Mutating a minibinder against small ribosomal subunit protein uS9

Target, small ribosomal subunit protein uS9: MKEVIDTVGRRKTSVARVFMSPGKGKIVVNKLPVEEYFKDEFKRSQALKPLAVAEKQNDFDITINVKGGGLTGQSGAVSLAIARALVEFDESIRAALRPDRLLTRDPRMVERKKYGKKKARKSFQFSKR

Starting binder: GEEEEEEIEEALFDFMIILFVNFGDSPEFREIMANKDLVSDSELAEIAKDFDEDDDDDILDAFIRLLELIRRKRRERQ

The predicted pose of the binder on its target:
């Protein structure tokens, strides 16, 4: 039996669980072909973006169970789950995304992780820089 | 300790994965990845500390801040 990578991605109230194995690019979402589940090309593209960026669109068969939220949140949850599966499978992707080193760790980094959003008080508005 | 370092590394790794899924097809993300050695882990953590992964504006703000930092570091290197 082929080894299957099993990952989870969450986005807002959406949860996606991905089962990925080497294959030929077959992608199924909630027992439907991905084109039937994510009919909107933009949302489908967003859900599958990690595969396109990694140039692995035809390298895996992927079964996806997704629940919660709407299709926009679900597409985000799916993309995160797929990205985590790719990172687990492909060491070059894993290495590229890992932070460099924590050998010169800054004590402020530990303390500031929990400070919240002081500079981003307007983060609840649609605002672009 | 070692356990705290691992938690910080995992959080920064998750931050980079989230940027990858949102912006990985952009030339700006490629610029960041090609130059990420210019940014220390403490600088990356400062950008990520305001990060709410469910808030699209925070994700975009974090991405722009990281890109601006990379570009500033590149100019200083010239």
């Amino acid at each position: 039996m082929k080894e299957v990578i099993d990952t989870v991605g969450r986005r807002k109230t959406s949860v996606a669980r991905v089962f990925m194995s080497p294959g030929k690019g077959k992608i199924v979402v909630n027992k439907l072909p991905v084109e039937e589940y994510f009919k909107d090309e933009f949302k489908r593209s967003q859900a599958l973006k990690p595969l396109a960026v990694a140039e692995k669109q035809n390298d895996f068969d992927i079964t996806i169970n997704v629940k919660g939220g709407g299709l926009t949140g679900q597409s985000g949850a799916v993309s995160l789950a797929i990205a985590r599966a790719l990172v687990e499978f492909d060491e070059s992707i894993r290495a590229a995304l890992r932070p460099d080193r924590l050998l010169t760790r800054d004590p402020r980094m530990v303390e500031r992780k929990k400070y919240g959003k002081k500079k981003a008080r307007k983060s609840f508005q649609f605002s672009k820089r | 300790g070692e356990e705290e370092e691992e938690e910080i590394e995992e959080a920064l790794f998750d931050f980079m994965i989230i940027l990858f899924v949102n912006f990985g097809d952009s030339p700006e993300f490629r610029e960041i990845m090609a130059n990420k050695d210019l940014v220390s882990d403490s600088e990356l953590a400062e950008i990520a500390k305001d990060f709410d992964e469910d808030d699209d504006d925070d994700i975009l703000d974090a991405f722009i801040r990281l890109l601006e930092l990379i570009r500033r570091k590149r100019r200083e290197r010239q």

All structures and outcomes here come from computational prediction, and none has been measured in an experiment.

Candidate 1. Problem: Binder F13, in helix 1, rests against target V87, L97, R98 and P99. What does F13L do? Solution: Predicted affinity is higher, and this becomes the current lead. L13 keeps target V87, L97 and R98 and trades P99 for R94. The binder shifts, and its E9 gains a salt bridge to target R98. A smaller hydrophobic side chain may let the helix settle better on this patch.

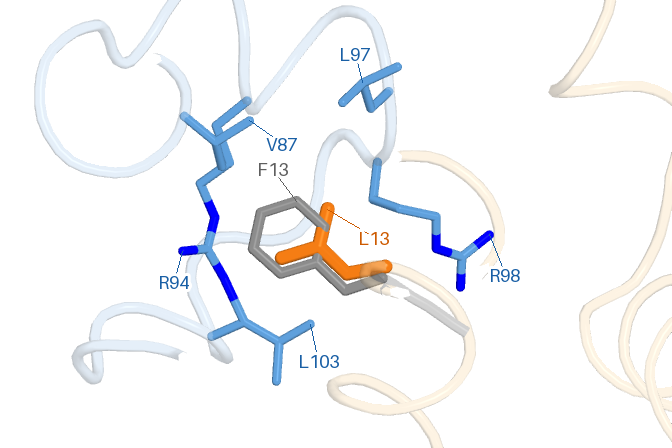
F13L beside target V87, R94, L97 and R98, with the old side chain gray, the new one orange and target residues blue. These views use one predicted model apiece and draw its polar contacts as dashes; the discussion ignores those that don't recur across predictions.

Candidate 2. Problem: In the current lead, S42 in helix 3 has no stable partner, while loop residue E53 hydrogen-bonds through its backbone to target R11. How do S42E and E53P fare? Solution: Computed binding is essentially unchanged, so the lead stays. E42 finds no partner either, and P53 preserves the backbone bond, which suggests that this contact does not need the glutamate side chain.

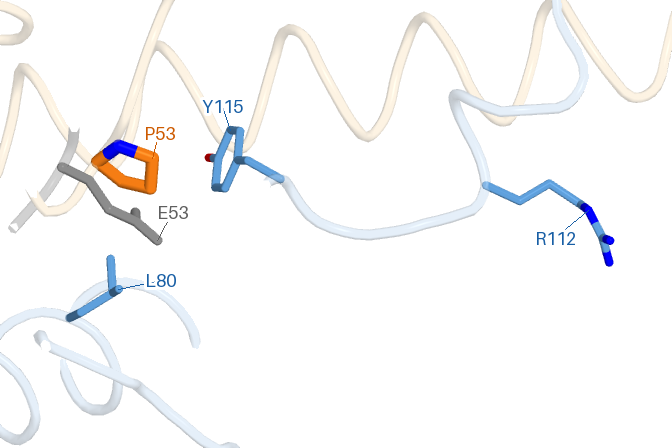
E53P, with target L80, R112 and Y115.

Candidate 3. Problem: In helix 1, A11 grazes target Q125 and F15 makes no lasting contact. In the loops, D25 forms a salt bridge with target K49 and E53 bonds to target R11. What follows from A11L, F15V, D25E and E53D? Solution: The modelled interface deteriorates sharply. L11, V15 and D53 make no lasting contact, and E25 lies against target K49 without the salt bridge. The lost polar contacts are plausible causes, though no mutation is isolated.

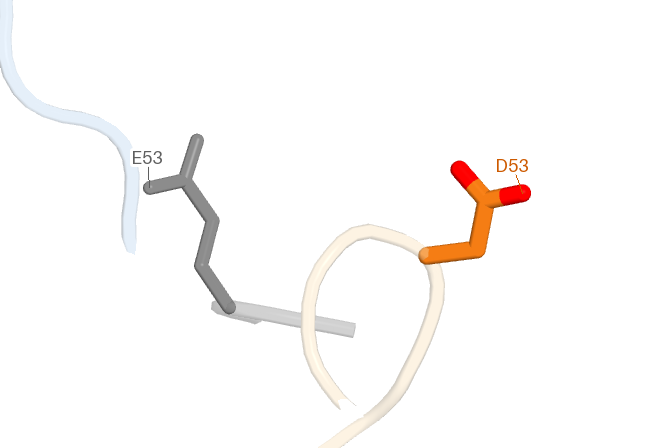
The binder around E53D, with no target residue near enough to draw.

Candidate 4. Problem: Loop residue D52 has no regular contact with the target. Does D52E, which lengthens the side chain and keeps its charge, matter? Solution: It is expected to hurt. The binder shifts, but E52 is no more engaged than D52, so the contacts do not explain the loss.

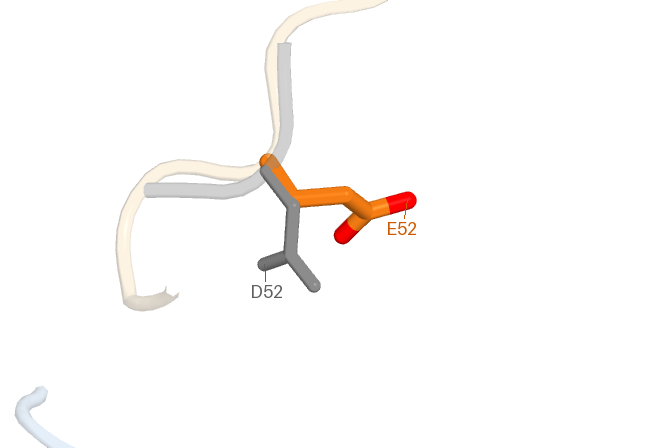
The binder around D52E, with no target residue in range.

Candidate 5. Problem: Binder E10, in helix 1, has no consistent partner, and binder K49, in helix 3, only brushes target R121. What is the effect of E10D with K49R? Solution: Predicted affinity stays about level, and neither mutation is kept. Both preserve charge and neither new side chain engages the target. Binder D37 gains a salt bridge to target R101, without evident net benefit.

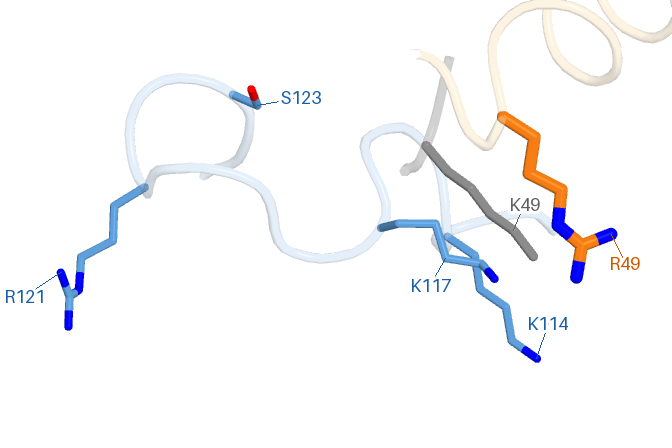
Binder K49R, with target K114, K117, R121 and S123.

Candidate 6. Problem: I18 in helix 1 grazes target L80. K36 in helix 2 lies against target A96 and L97 and hydrogen-bonds to the A96 backbone. S42 and A45 in helix 3 lack stable partners. How do I18H, K36L, S42E and A45L perform? Solution: Computed binding goes up, and all four enter the current lead. H18 settles against target L80, L36 meets target P99, and the backbones of L36 and binder V39 bond to target R101. E42 remains free and L45 just reaches target F126. Closer packing and one less positive charge beside a basic target loop may help, but the credit cannot be divided.

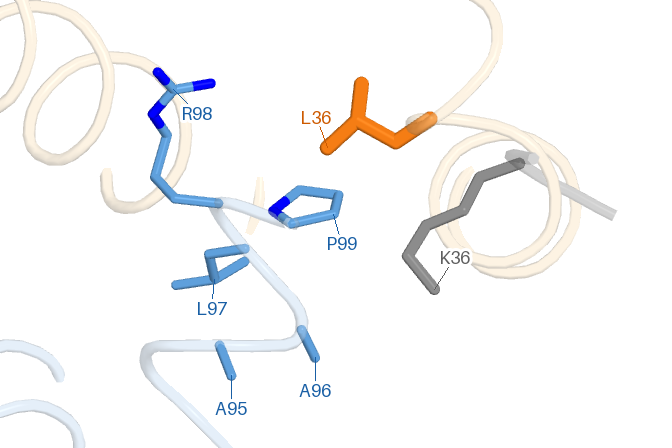
K36L beside target A96, L97, R98 and P99.

Candidate 7. Problem: L12 in helix 1 rests on target R98, D37 in helix 2 skims target P99 and R101, loop residue V39 bonds through its backbone to target R101, and E42 is free. What do L12Q, D37S, V39E and E42A do? Solution: The calculation strongly disfavors them. Q12, S37 and E39 make only glancing contact, and A42 has no partner. Target R101 loses its bonds to binder positions 36, 39 and 41, and D25 loses its salt bridge to target K49. A looser hold on the target's R98–R101 loop probably contributes.

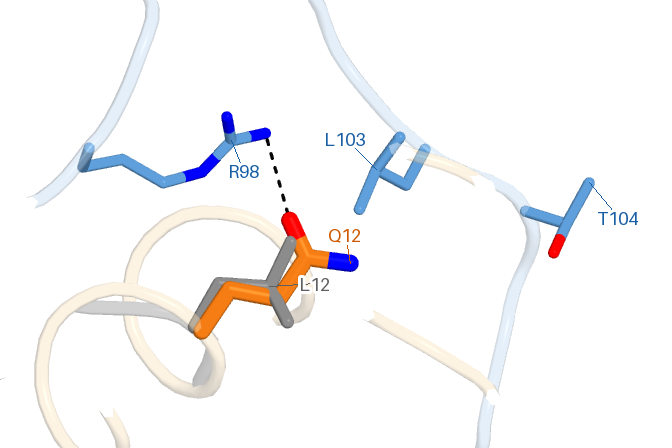
L12Q, with target R98, L103 and T104.

Candidate 8. Problem: E42, in helix 3, has no persistent target contact. What happens when E42Q removes its charge? Solution: The modelled interface is neither better nor worse, and E42 stays. Q42 is also unpaired, so the charge here seems to contribute little.

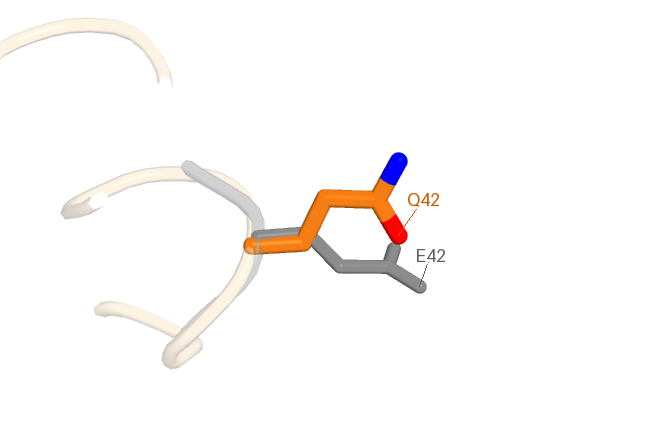
The binder around E42Q, with no target residue close enough to show.

Candidate 9. Problem: F29, in helix 2, makes only light contact with target L97. What does F29A do? Solution: Predicted affinity is far lower, and no reliable binding arrangement emerges. So light a contact hardly explains this. The ring may support the binder's own helix packing, where alanine would leave a cavity.

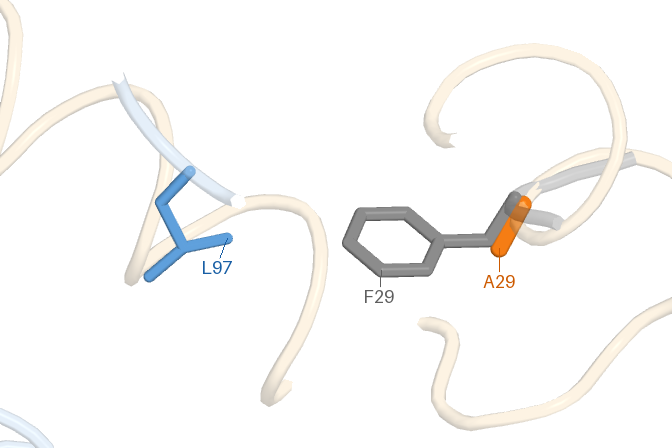
F29A and target L97, with the candidate overlaid on the lead's position.

Candidate 10. Problem: L12 in helix 1 leans on target R98. Loop residue D54 makes a salt bridge and a backbone hydrogen bond with target R11, and lies against target K12, bonding to its backbone. How do L12F and D54P fare? Solution: They are expected to hurt badly, and the binder cannot be placed with confidence. Proline removes the carboxylate and constrains the loop, while phenylalanine may crowd target R98. Either could be responsible.

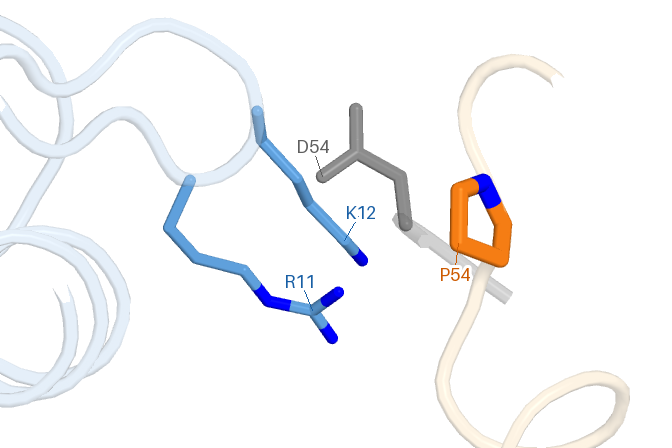
D54P with target R11 and K12, overlaid on the lead's position.

Candidate 11. Problem: V21 in helix 1 sits against target S79 and L80, D37 skims target P99 and R101, and D54 holds target R11 and K12. What results from V21W, D37Q and D54W? Solution: Computed binding goes down steeply, leaving no dependable model of the complex. Tryptophan may be too large for valine's place against the target helix, and at 54 it cannot form a salt bridge. The individual effects remain unresolved.

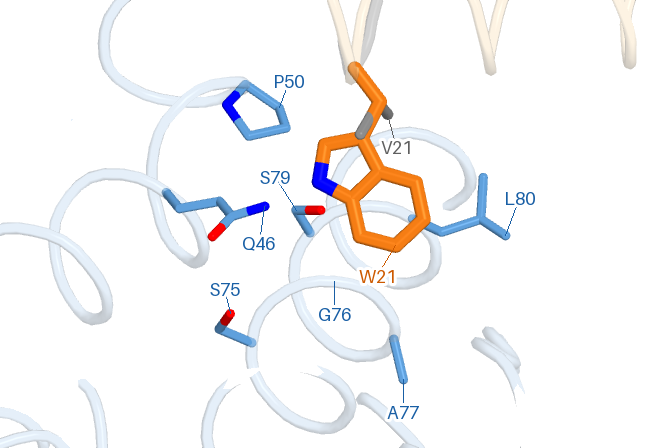
V21W near target P50, S79 and L80, overlaid on the lead's position.

Candidate 12. Problem: E42 in helix 3 still has no regular partner. Does reversing its charge with E42R change anything? Solution: The calculation shows no real preference, so the lead stands. R42 is also unengaged, although binder L36 loses its backbone bond to target R101. Together with E42Q, this suggests a position indifferent to charge.

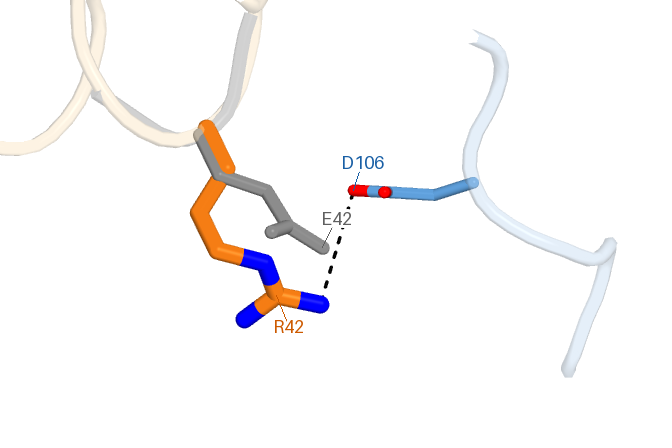
E42R, with target D106.

Candidate 13. Problem: Loop residue D25 forms a salt bridge with target K49, D56 in helix 4 forms one with target R11, and E42 is free. What do D25N, E42S and D56Q do? Solution: The modelled interface deteriorates greatly. N25 only grazes target K49 and V53, Q56 grazes target R11, and S42 stays free. Since position 42 tolerates other changes, the likely cause is replacing the aspartates with neutral amides, though their shares are unknown.

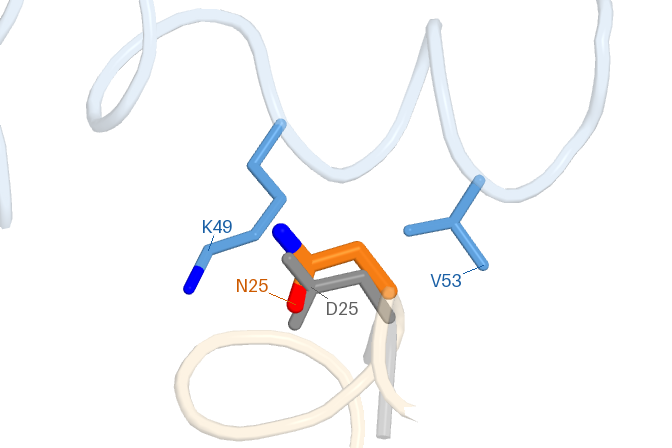
D25N beside target K49 and V53.

Candidate 14. Problem: D37 in helix 2 lightly touches target P99 and R101, and D58 in helix 4 has no lasting contact. What is the effect of D37P with D58S? Solution: The pair is favored by the calculation and joins the current lead. P37 rests on target P99 and makes a backbone hydrogen bond to R101, while S58 stays unengaged. Proline's rigid, nonpolar ring may suit this target loop, but a contribution from D58S cannot be excluded.

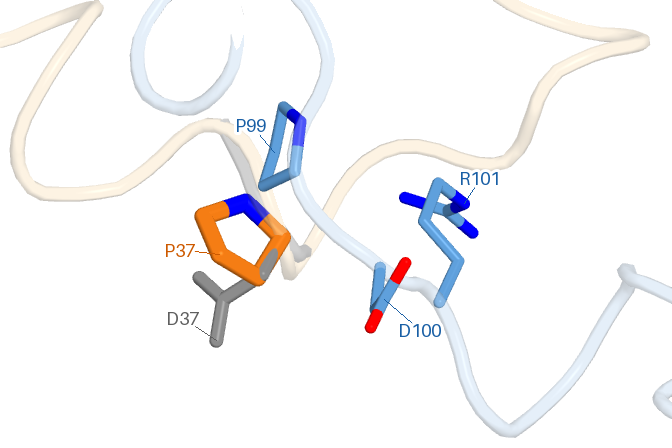
D37P beside target P99, D100 and R101.

Candidate 15. Problem: E7 in helix 1 brushes target A120, M33 in helix 2 lies on target A96 and L97, and I70 in helix 4 has no stable partner. How do E7A, M33L and I70A perform? Solution: Predicted affinity is higher, and all three are carried forward. Neither alanine engages the target, and L33 touches it more lightly than methionine did. Binder F29 now sits firmly against target L97, so the benefit may come indirectly from repacking.

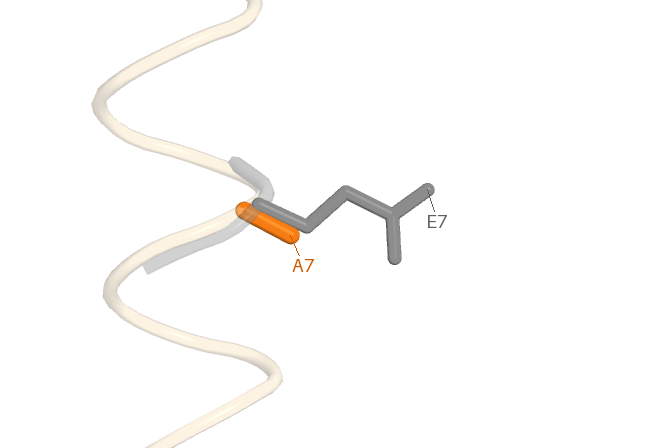
The binder around E7A, with no target residue nearby to draw.

Candidate 16. Problem: E9 in helix 1 forms salt bridges with target R94 and R98, and D41 in helix 3 pairs with target R98. In the loop, E53 bonds through its backbone to target R11, which D55 grazes. What follows from E9A, D41N, E53Y and D55R? Solution: Computed binding goes down. A9 loses contact, N41 moves to target L102 and L103, and Y53 and R55 keep their predecessors' contacts. Binder D54 also lets go of target K12. Stripping negative charge from a binder facing so many arginines is the probable cost.

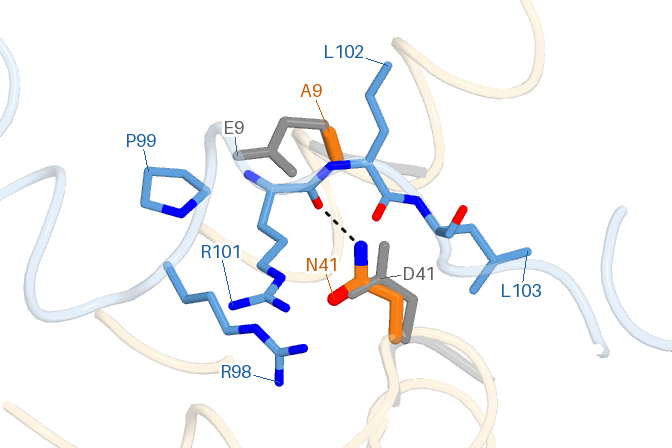
D41N and E9A, with target R98, P99, R101, L102 and L103.

Candidate 17. Problem: I17 in helix 1 contacts target R84 and V87. P37 rests on target P99 and L102 and bonds to the L102 backbone, D41 pairs with target R98, and I59 in helix 4 grazes target R11. What do I17L, P37M, D41E and I59Y do? Solution: The calculation disfavors the set. L17 meets target A83, V87 and L97, and Y59 lies on target R11. M37 only brushes target D100, however, and E41 gives up the salt bridge to rest on target P99. Losses along this target loop may outweigh the new packing.

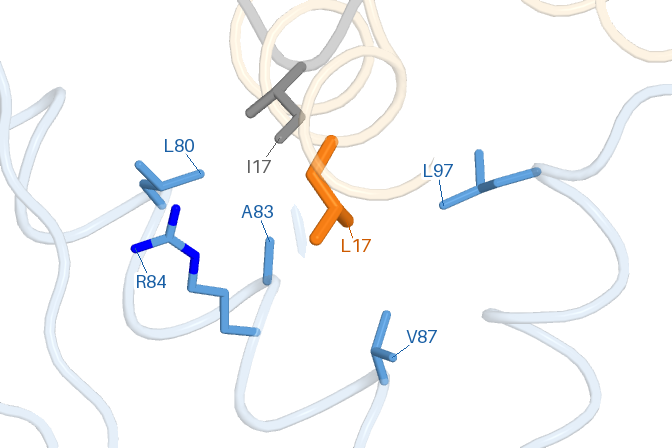
I17L among target L80, A83, R84, V87 and L97.

Candidate 18. Problem: F20 in helix 1 covers target P50, V53 and A83, while D41 and D56 form salt bridges with target R98 and R11, respectively. How do F20L, D41E and D56F fare? Solution: Predicted affinity is lower. L20 touches target P50 and L97 but leaves V53 and A83, E41 again moves to target P99, and F56 has no partner. Binder E9 swaps target R94 and R98 for R101. Reduced hydrophobic coverage and lost charge pairing could both contribute.

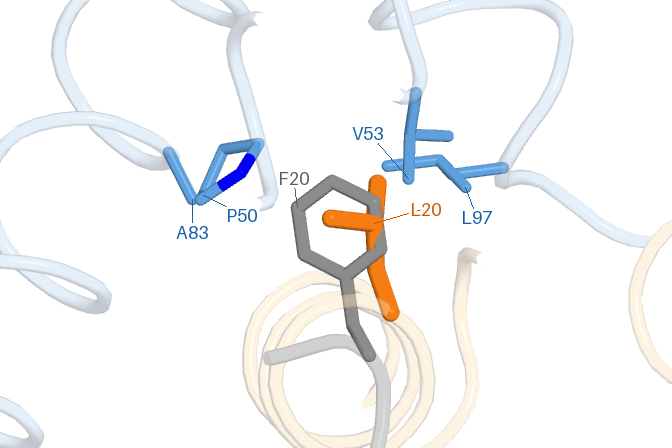
F20L among target P50, V53, A83 and L97.

The best design overall is candidate 15, which carries E7A, F13L, I18H, M33L, K36L, D37P, S42E, A45L, D58S and I70A. Its interface is confidently modelled, and its predicted binding is far better than that of the starting design.

Final binder: GEEEEEAIEEALLDFMIHLFVNFGDSPEFREILANLPLVSDEELLEIAKDFDEDDDDSILDAFIRLLELARRKRRERQ

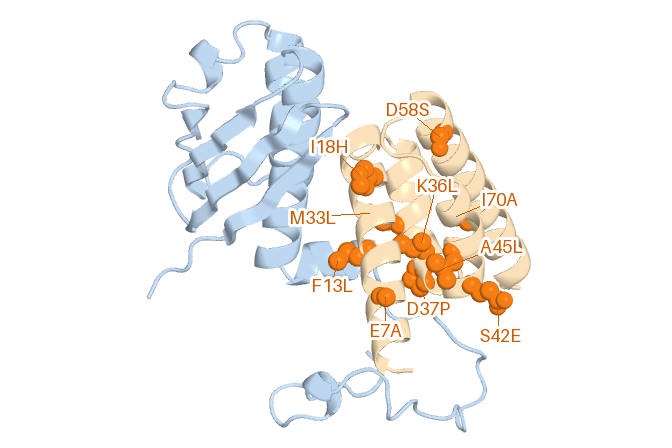
The final complex, with the target pale blue, the binder pale orange and the side chains that differ from the start as orange spheres.

The predictions favor a hydrophobic face on helix 1, with binder L13, M16, I17, F20 and V21 covering target P50, V53, L80, A83, V87 and L97, and H18 beside target L80. Leucine is preferred to phenylalanine at 13, while the large ring at 29 appears necessary. Binder L12 rests on target R98, and nonpolar L36, P37 and L38 follow the target from L97 to L102, with P37 adding a backbone hydrogen bond.

Around this core, the predictions favor acidic side chains facing basic ones: binder E9 with target R94 and R98, D14 with R84, D25 with K49, D41 with R98, and D54 and D56 with R11. Binder position 42 tolerates varied side chains, and the backbone bond at 53 survives proline or tyrosine, though not the candidate containing aspartate there.

The calculations argue against F29A and D52E individually. On the weaker evidence of combined mutations, they also argue against neutralizing the paired acids, lengthening D25 or D41, shrinking F20, replacing L12, or putting a bulky residue at 21.